# Designing a minibinder against a PLAT domain-containing protein

The target was a PLAT domain-containing protein from seed plants (Spermatophyta), possibly a single domain of it.

Target sequence: MGTRVNDHHLLFFFALILSSAIVAQSDDCVYTVYVRTGWIMKAGTDSIISLTLYSEDGDYMEISNLETWGGLMEDGHDYFERTNLDIFSGRGRCLKTAVCAMNLTSDGSGPHHGWYCDNVEVTSTGAHISCAQKQFSVGQWIALDSPPYELTAIRNECPSDLKNHRKDQQQQQIPSDLGHLTDT

Starting minibinder: MKIKGKEVEIEIEKNKYSSDPDSYLAQMAIEDEDDKRLGELNYKDVKLDKDLPKVLEKIAKKIIEVLKKN

Computed backbone of the complex, before any changes:
């Protein structure tokens, strides 16, 4: 059961966002975060997942535990399981410009500590701020025992940081004998 | 299944995340006794008649590569 509603459906979530926006007029902005765990074998994790959101000039908002901060799935839901779309929403400080970068971190805890994240989508709104949306492709393990052997995925797509990005294809060329398939 | 003490898993299943009813997932992972991932291959949108034989060939080559290194 949510604060005043026991239904976590997207429609009821929209109503909860409106209620939080009324409170945020005095405090913060409302963020909604969508996390897709990948489809590959053993993609799911029991680890604690955190997210830091950045706007231009390094302004940021931290979420140290997505699940406890704003988990919206029903009671007993197993967050970050293989193929899940997990939805989180909560208050956070308003950023000066739209979200354009993130650090996505696993604490590596628990027996199923590796995690393959496919993507993260963030929406944000405030009482006097237009709704904004940003999607980050992740497509990698966040794990110490699988390449790239890192517990943090960094995505920086802010306009002012273009020269710090390597111009690599987001998707590698597929081998010639399997041209429509991609390898992870 | 186990090969030389390594756990090898191969999954071929319908891709329930695609609107294409002929789309399959074909995946392989190899782990050591401590569940450390030694290698993997993951193919999305595999067509059984057109792609699977070549995908299985790639999986077999990867298994051989991993076993030689470990």
């Amino acid at each position: 059961m949510g604060t005043r509603v026991n239904d976590h459906h997207l429609l009821f979530f929209f109503a909860l966002i409106l209620s939080s926006a009324i409170v945020a007029q005095s405090d913060d902005c409302v963020y909604t975060v969508y996390v897709r765990t990948g489809w590959i074998m053993k993609a799911g994790t029991d680890s604690i997942i955190s997210l830091t959101l950045y706007s231009e000039d390094g302004d940021y908002m931290e979420i140290s535990n997505l699940e406890t901060w704003g988990g919206l799935m029903e009671d007993g839901h197993d967050y970050f399981e293989r193929t899940n779309l997990d939805i989180f929403s909560g208050r956070g400080r308003c950023l000066k410009t739209a979200v354009c970068a993130m650090n996505l971190t696993s604490d590596g805890s628990g027996p199923h500590h590796g995690w393959y994240c496919d993507n993260v989508e963030v929406t944000s709104t405030g009482a006097h701020i237009s709704c904004a949306q940003k999607q980050f492709s992740v497509g990698q393990w966040i794990a110490l025992d699988s390449p790239p052997y890192e517990l943090t995925a960094i995505r920086n797509e802010c306009p002012s940081d273009l020269k710090n990005h390597r111009k690599d294809q987001q998707q590698q060329q597929i081998p010639s004998d399997l041209g429509h398939l991609t390898d992870t | 299944m186990k090969i030389k003490g390594k756990e090898v898993e191969i999954e071929i299943e319908k891709n329930k995340y695609s609107s294409d009813p002929d789309s399959y997932l074909a995946q392989m992972a190899i782990e050591d006794e401590d569940d450390k991932r030694l290698g993997e291959l993951n193919y999305k949108d595999v067509k059984l008649d057109k792609d699977l034989p070549k995908v299985l060939e790639k999986i077999a080559k990867k298994i051989i590569e991993v076993l030689k290194k470990n």

Every structure and binding outcome here was computed, and none came from an experiment.

## The strands facing target Trp39, Met41 and Arg82

The first design combined Glu11→Arg and Leu25→Phe. On the binder's second strand, Glu11 had rested against target Met41 and formed a salt bridge with target Arg82, while Leu25, on the third strand, had touched target Trp39. Predicted binding was essentially unchanged, so the starting sequence remained the current lead. Both new side chains kept the packing, but Arg11 put a positive charge beside Arg82, and binder Glu9 lost its salt bridge to target Lys42. Either those charge pairs mattered little or the phenylalanine made up for them.

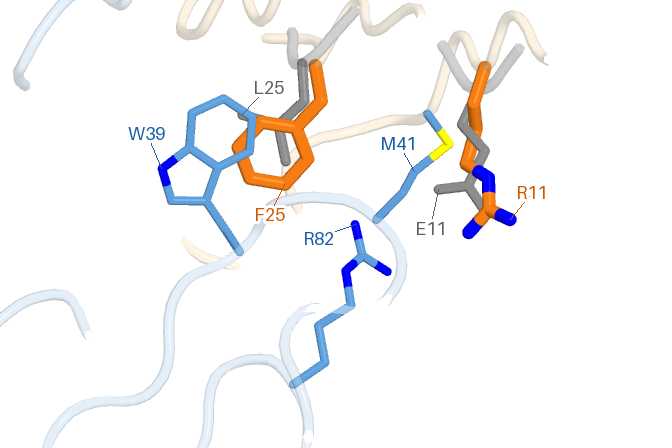
Glu11→Arg and Leu25→Phe, with old side chains in gray, new ones in orange, and target Trp39, Met41 and Arg82 in blue. These views use one predicted model apiece and draw its polar contacts as dashes; the description keeps to bonds found in a majority of the models.

Next came Gln27→Asn and Met28→Phe, both on the third strand. Gln27 had lain against target Trp39, Ile40 and Met41 and hydrogen-bonded to Arg82, whereas Met28 had only grazed Met41. Computed binding went up, and both substitutions were carried forward. Asn27 kept just the Trp39 and Met41 contacts, and Phe28 hardly reached the target, so the contacts do not explain the gain. Phenylalanine may have steadied the strand, but neither substitution was tested alone.

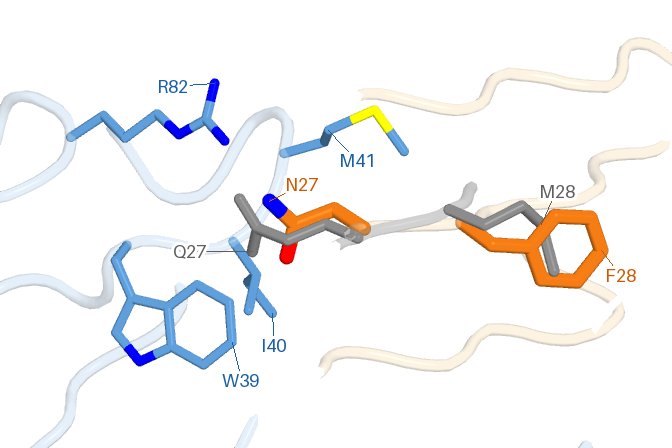
Gln27→Asn and Met28→Phe beside target Trp39, Ile40, Met41 and Arg82.

Asn27→Ser was then paired with Lys44→Ile on the fourth strand. Asn27 had touched target Trp39 and Met41, and Lys44 had also leaned on Trp39. The result was a large predicted loss, and the design was dropped. The model could not place this binder reliably, leaving no new contacts to read. Shortening both side chains may have removed too much support around the tryptophan ring.

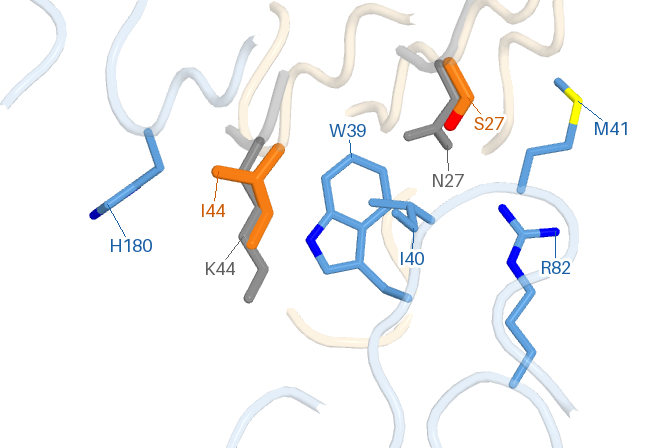
Asn27→Ser and Lys44→Ile with target Trp39, Ile40, Met41, Arg82 and His180.

## Around target Trp141, and the binder's helix

Glu40→Met replaced a fourth-strand residue that had hydrogen-bonded to target Trp141. Predicted binding was reduced, and Glu40 stayed. No dependable complex emerged. A carboxylate is a good acceptor for the NH of a tryptophan ring and methionine is a poor one, so the missing hydrogen bond is a plausible cause.

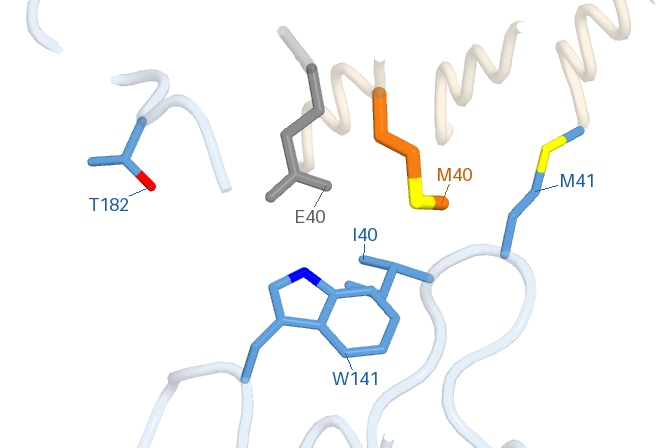
Glu40→Met near target Ile40, Met41, Trp141 and Thr182.

Another design brought together Arg37→Pro, Glu40→Asp and Asn42→Glu. From a binder loop, Arg37 had contacted target Trp141 and Ser146 and shared a backbone-to-backbone hydrogen bond with Asp145. Glu40 had bonded to Trp141, and Asn42, further along the fourth strand, had sat against target Trp39 and Ile40. By the model, this design was far less likely to bind, and it was set aside. Its position on the target was uncertain. Proline restricts the backbone and lacks an NH, aspartate has less reach than glutamate, and Glu42 added charge beside a hydrophobic patch. Any of these could have contributed.

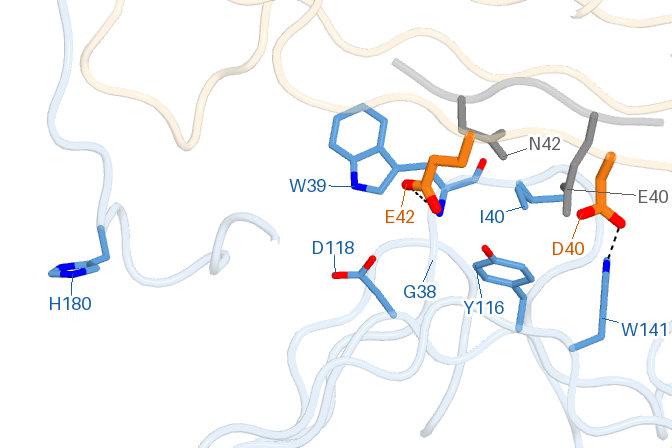
Asn42→Glu and Glu40→Asp among target residues including Trp39, Ile40, Tyr116, Asp118 and Trp141.

On the binder's helix, Lys50→Asn changed a residue with no lasting target contact. Computed binding stayed about level, and the current lead kept its lysine. Asn50 did not engage the target either. Elsewhere, binder Val46, Asp51 and Lys54 picked up contacts with target Leu181, His180 and Leu178, respectively, while binder Glu31 lost its salt bridge to target Lys42. These shifts apparently cancelled out or counted for little.

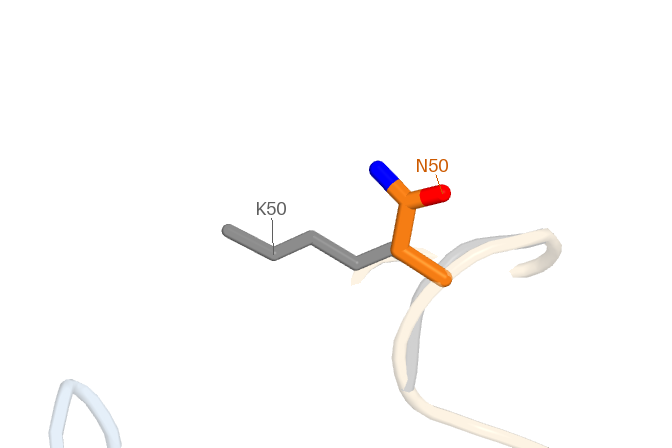
Lys50→Asn, with the old binder overlaid on the new pose and no target residue near enough to draw.

## Along the target loop from Trp39 to Lys42

Ala29→Asp altered a third-strand position where alanine had only brushed target Met41. Predicted binding improved, and this design became the current lead. Asp29 packed against Met41 and formed a salt bridge with target Lys42, and binder Arg37 gained a hydrogen bond to target Ser146. Aspartate probably suited the spot because it offered Met41 more surface while bringing a negative charge near the lysine.

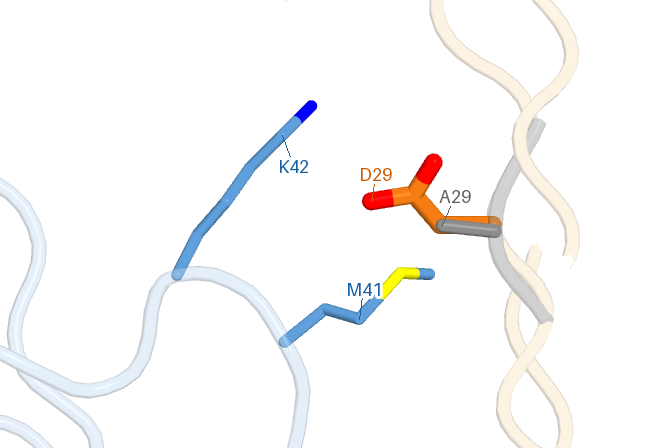
Ala29→Asp next to target Met41 and Lys42.

Asn42→Tyr put an aromatic ring where asparagine had met target Trp39 and Ile40. Computed binding went down sharply, so the substitution was discarded. Tyr42 touched only Ile40. Binder Asn27 also lost contact with Trp39 and gained a hydrogen bond to the backbone of target Met41. The ring may have been too bulky to fit against this loop as asparagine had.

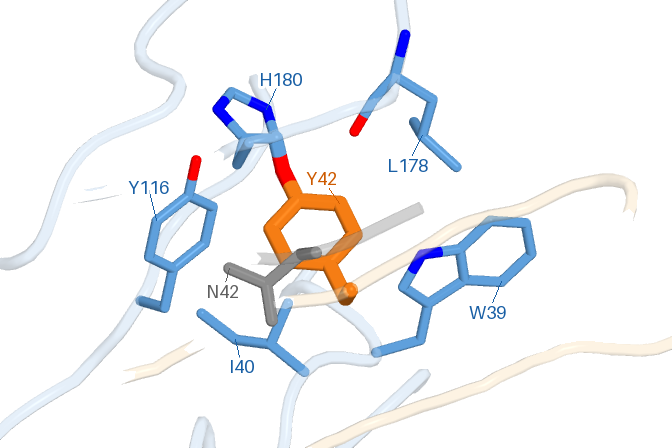
Asn42→Tyr with target Trp39, Ile40, Tyr116, Leu178 and His180.

Asn42→Thr placed a small polar residue at the same site against target Trp39 and Ile40. It too gave a large predicted loss, and Asn42 was retained. The model found no trustworthy arrangement of the chains. Size alone therefore seems not to explain this position: threonine is about as large as asparagine, but branches near the backbone and has no amide. Both results suggest a need for asparagine's particular shape and polarity.

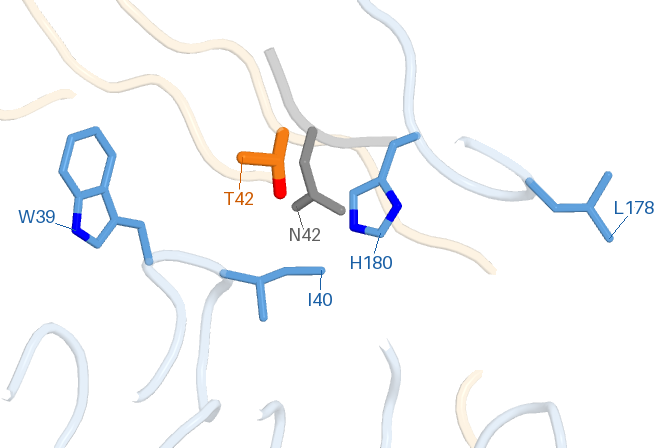
Asn42→Thr with target Trp39, Ile40, Leu178 and His180.

Asn27→Asp added a charge, with little change in shape, to the residue lying against target Trp39 and Met41. The model rated this design less likely to bind, and the current lead stood. Asp27 nevertheless looked well connected, packing against target Ile40 and Met41, hydrogen-bonding to the Met41 backbone and pairing with Arg82, though it no longer touched Trp39. Stripping water from a carboxylate, on a binder face already rich in acids, may have cost more than the new bonds returned.

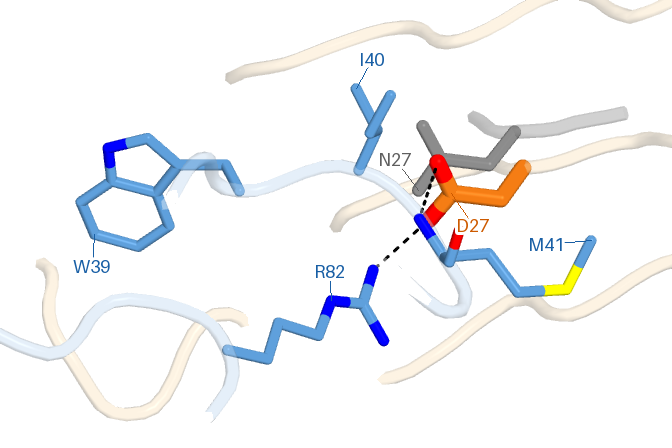
Asn27→Asp beside target Trp39, Ile40, Met41 and Arg82.

Glu9→Phe, Lys44→Ile and Asp45→His arrived together. Glu9, on the second strand, had touched target Met41 and paired with Lys42. Lys44 had lain on target Trp39, and its neighbor Asp45 had no regular partner. Predicted binding was greatly reduced, and none of the substitutions was kept. Phe9 and Ile44 still reached Met41 and Trp39, respectively, but the salt bridge was gone, and binder Tyr43 lost contact with target Leu178. Lys44→Ile had now appeared in two large losses, which makes it a suspect, although it was never isolated.

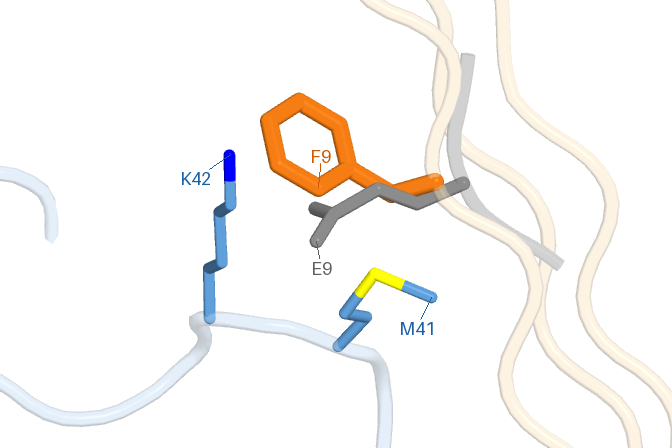
Glu9→Phe next to target Met41 and Lys42.

## The patches at target Asp145, Leu178 and Arg82

Glu31→Trp exchanged a third-strand residue that had formed a salt bridge with target Lys42. A predicted gain followed, and Trp31 joined the current lead. The tryptophan settled against Asp145, on a different target loop. Meanwhile, binder Glu9 came off target Met41, binder Asn27 came off target Trp39, and binder Asp29 lost its salt bridge to Lys42. The broad ring's packing apparently outweighed all of this, which also suggests that those particular contacts were dispensable.

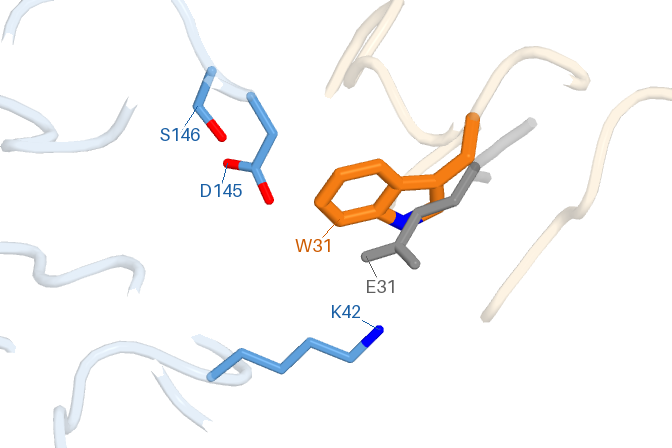
Glu31→Trp with target Lys42, Asp145 and Ser146.

The next design carried Gly5→Asp and Asp32→Asn in the binder's loops and Val55→Ile in its helix. Of the old residues, only Val55 had consistently touched the target, at Leu178. There was no appreciable change in predicted binding, so the design was not adopted. Ile55 reached both Leu178 and Leu181, binder Glu9 regained target Met41, and the new loop residues found no steady partner. Extra packing from the helix again seemed to bring little.

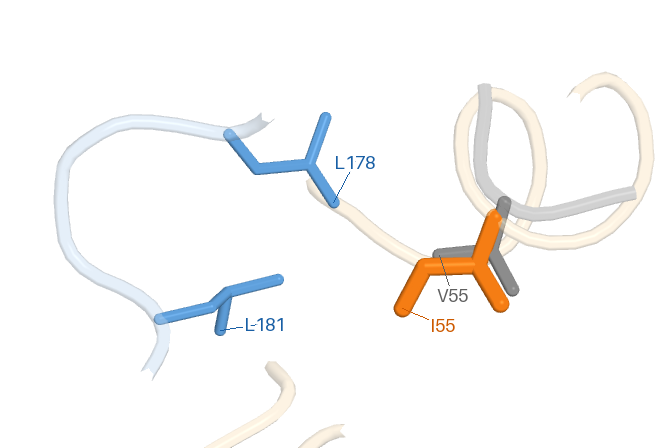
Val55→Ile near target Leu178 and Leu181.

Glu13→Trp was combined with Asp45→Leu. From the second strand, Glu13 had made a salt bridge with target Arg82, while Asp45 had made no sustained contact. Computed binding fell steeply, leaving the current lead in place. Trp13 lay against Arg82, Leu45 remained unengaged, and the binder shifted on the target. Binder Glu9 now touched target Met41, and binder Asn27 contacted target Trp39 and hydrogen-bonded to Arg82. The lost salt bridge may have helped align the binder, though a cost from Leu45 cannot be excluded.

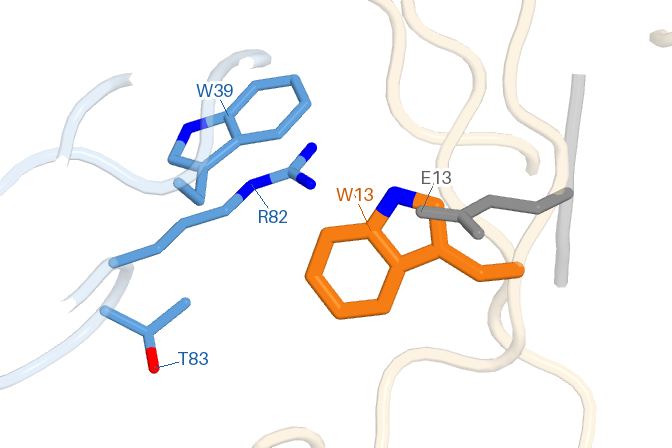
Glu13→Trp with target Trp39, Arg82 and Thr83.

Lys36→Ile, in a binder loop, was tried with Val55→Ile and Ile64→Lys in the helix. Lys36 had only skimmed target Leu144, Asp145 and Tyr149, Val55 had touched target Leu178, and Ile64 had no stable contact. This design was more likely to bind, by the model, and all three substitutions were kept. Ile36 packed against Asp145 and binder Glu9 returned to target Met41, while neither Ile55 nor Lys64 held a target contact. Ile36 is a plausible contributor, since it joined Trp31 at Asp145, but its effect cannot be separated from those of the helix substitutions.

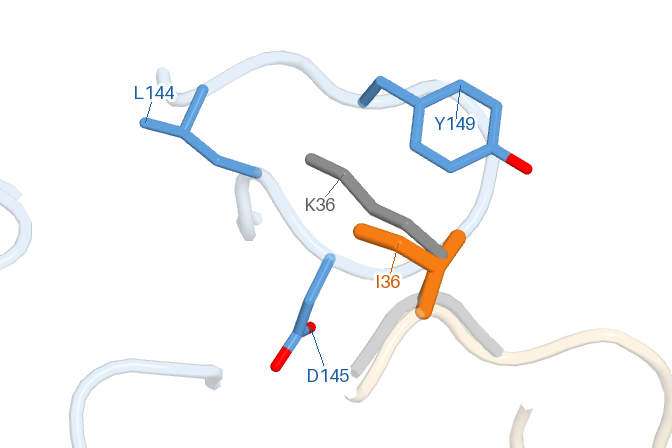
Lys36→Ile beside target Leu144, Asp145 and Tyr149.

## The interface as a whole

The best design carried Gln27→Asn, Met28→Phe, Ala29→Asp, Glu31→Trp, Lys36→Ile, Val55→Ile and Ile64→Lys. Its predicted binding was greatly improved over the start, and its interface was modelled with confidence.

Final minibinder: MKIKGKEVEIEIEKNKYSSDPDSYLANFDIWDEDDIRLGELNYKDVKLDKDLPKILEKIAKKIKEVLKKN

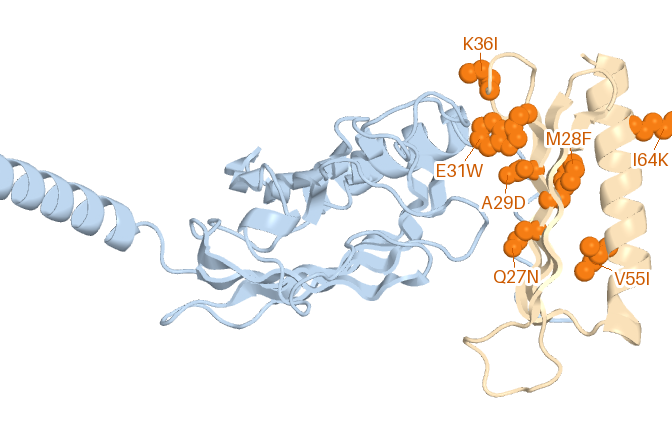
The whole final complex, with the target in pale blue, the binder in pale orange and the side chains that differ from the start as orange spheres.

The predictions favor a binder whose strands cover target Trp39, Ile40 and Met41. Binder Leu25 and Lys44 lay on Trp39, and asparagine was preferred to every alternative tried at position 42. Facing Met41, the model favored a neutral asparagine at binder position 27 and an aspartate at 29. Acidic side chains bordered this patch, with binder Glu9 paired to target Lys42 and binder Glu11 and Glu13 to target Arg82, although Glu11 appeared replaceable.

At the target's stretch from Trp141 to Ser146, the predictions favor a hydrogen-bond acceptor such as glutamate at binder position 40 and a large ring at 31. Binder Arg37 and Ile36 also engaged this stretch, though they were only tested in combinations.

The clearest things to avoid are tyrosine or threonine at binder position 42, methionine at 40 and aspartate at 27. Isoleucine at 44, proline at 37 and aromatic replacements for Glu9 or Glu13 are suspect on less direct evidence. Added contacts with target Leu178 to Leu181 brought no evident predicted benefit, so the model points toward a close fit around target Trp39 to Lys42 and nonpolar packing against Asp145.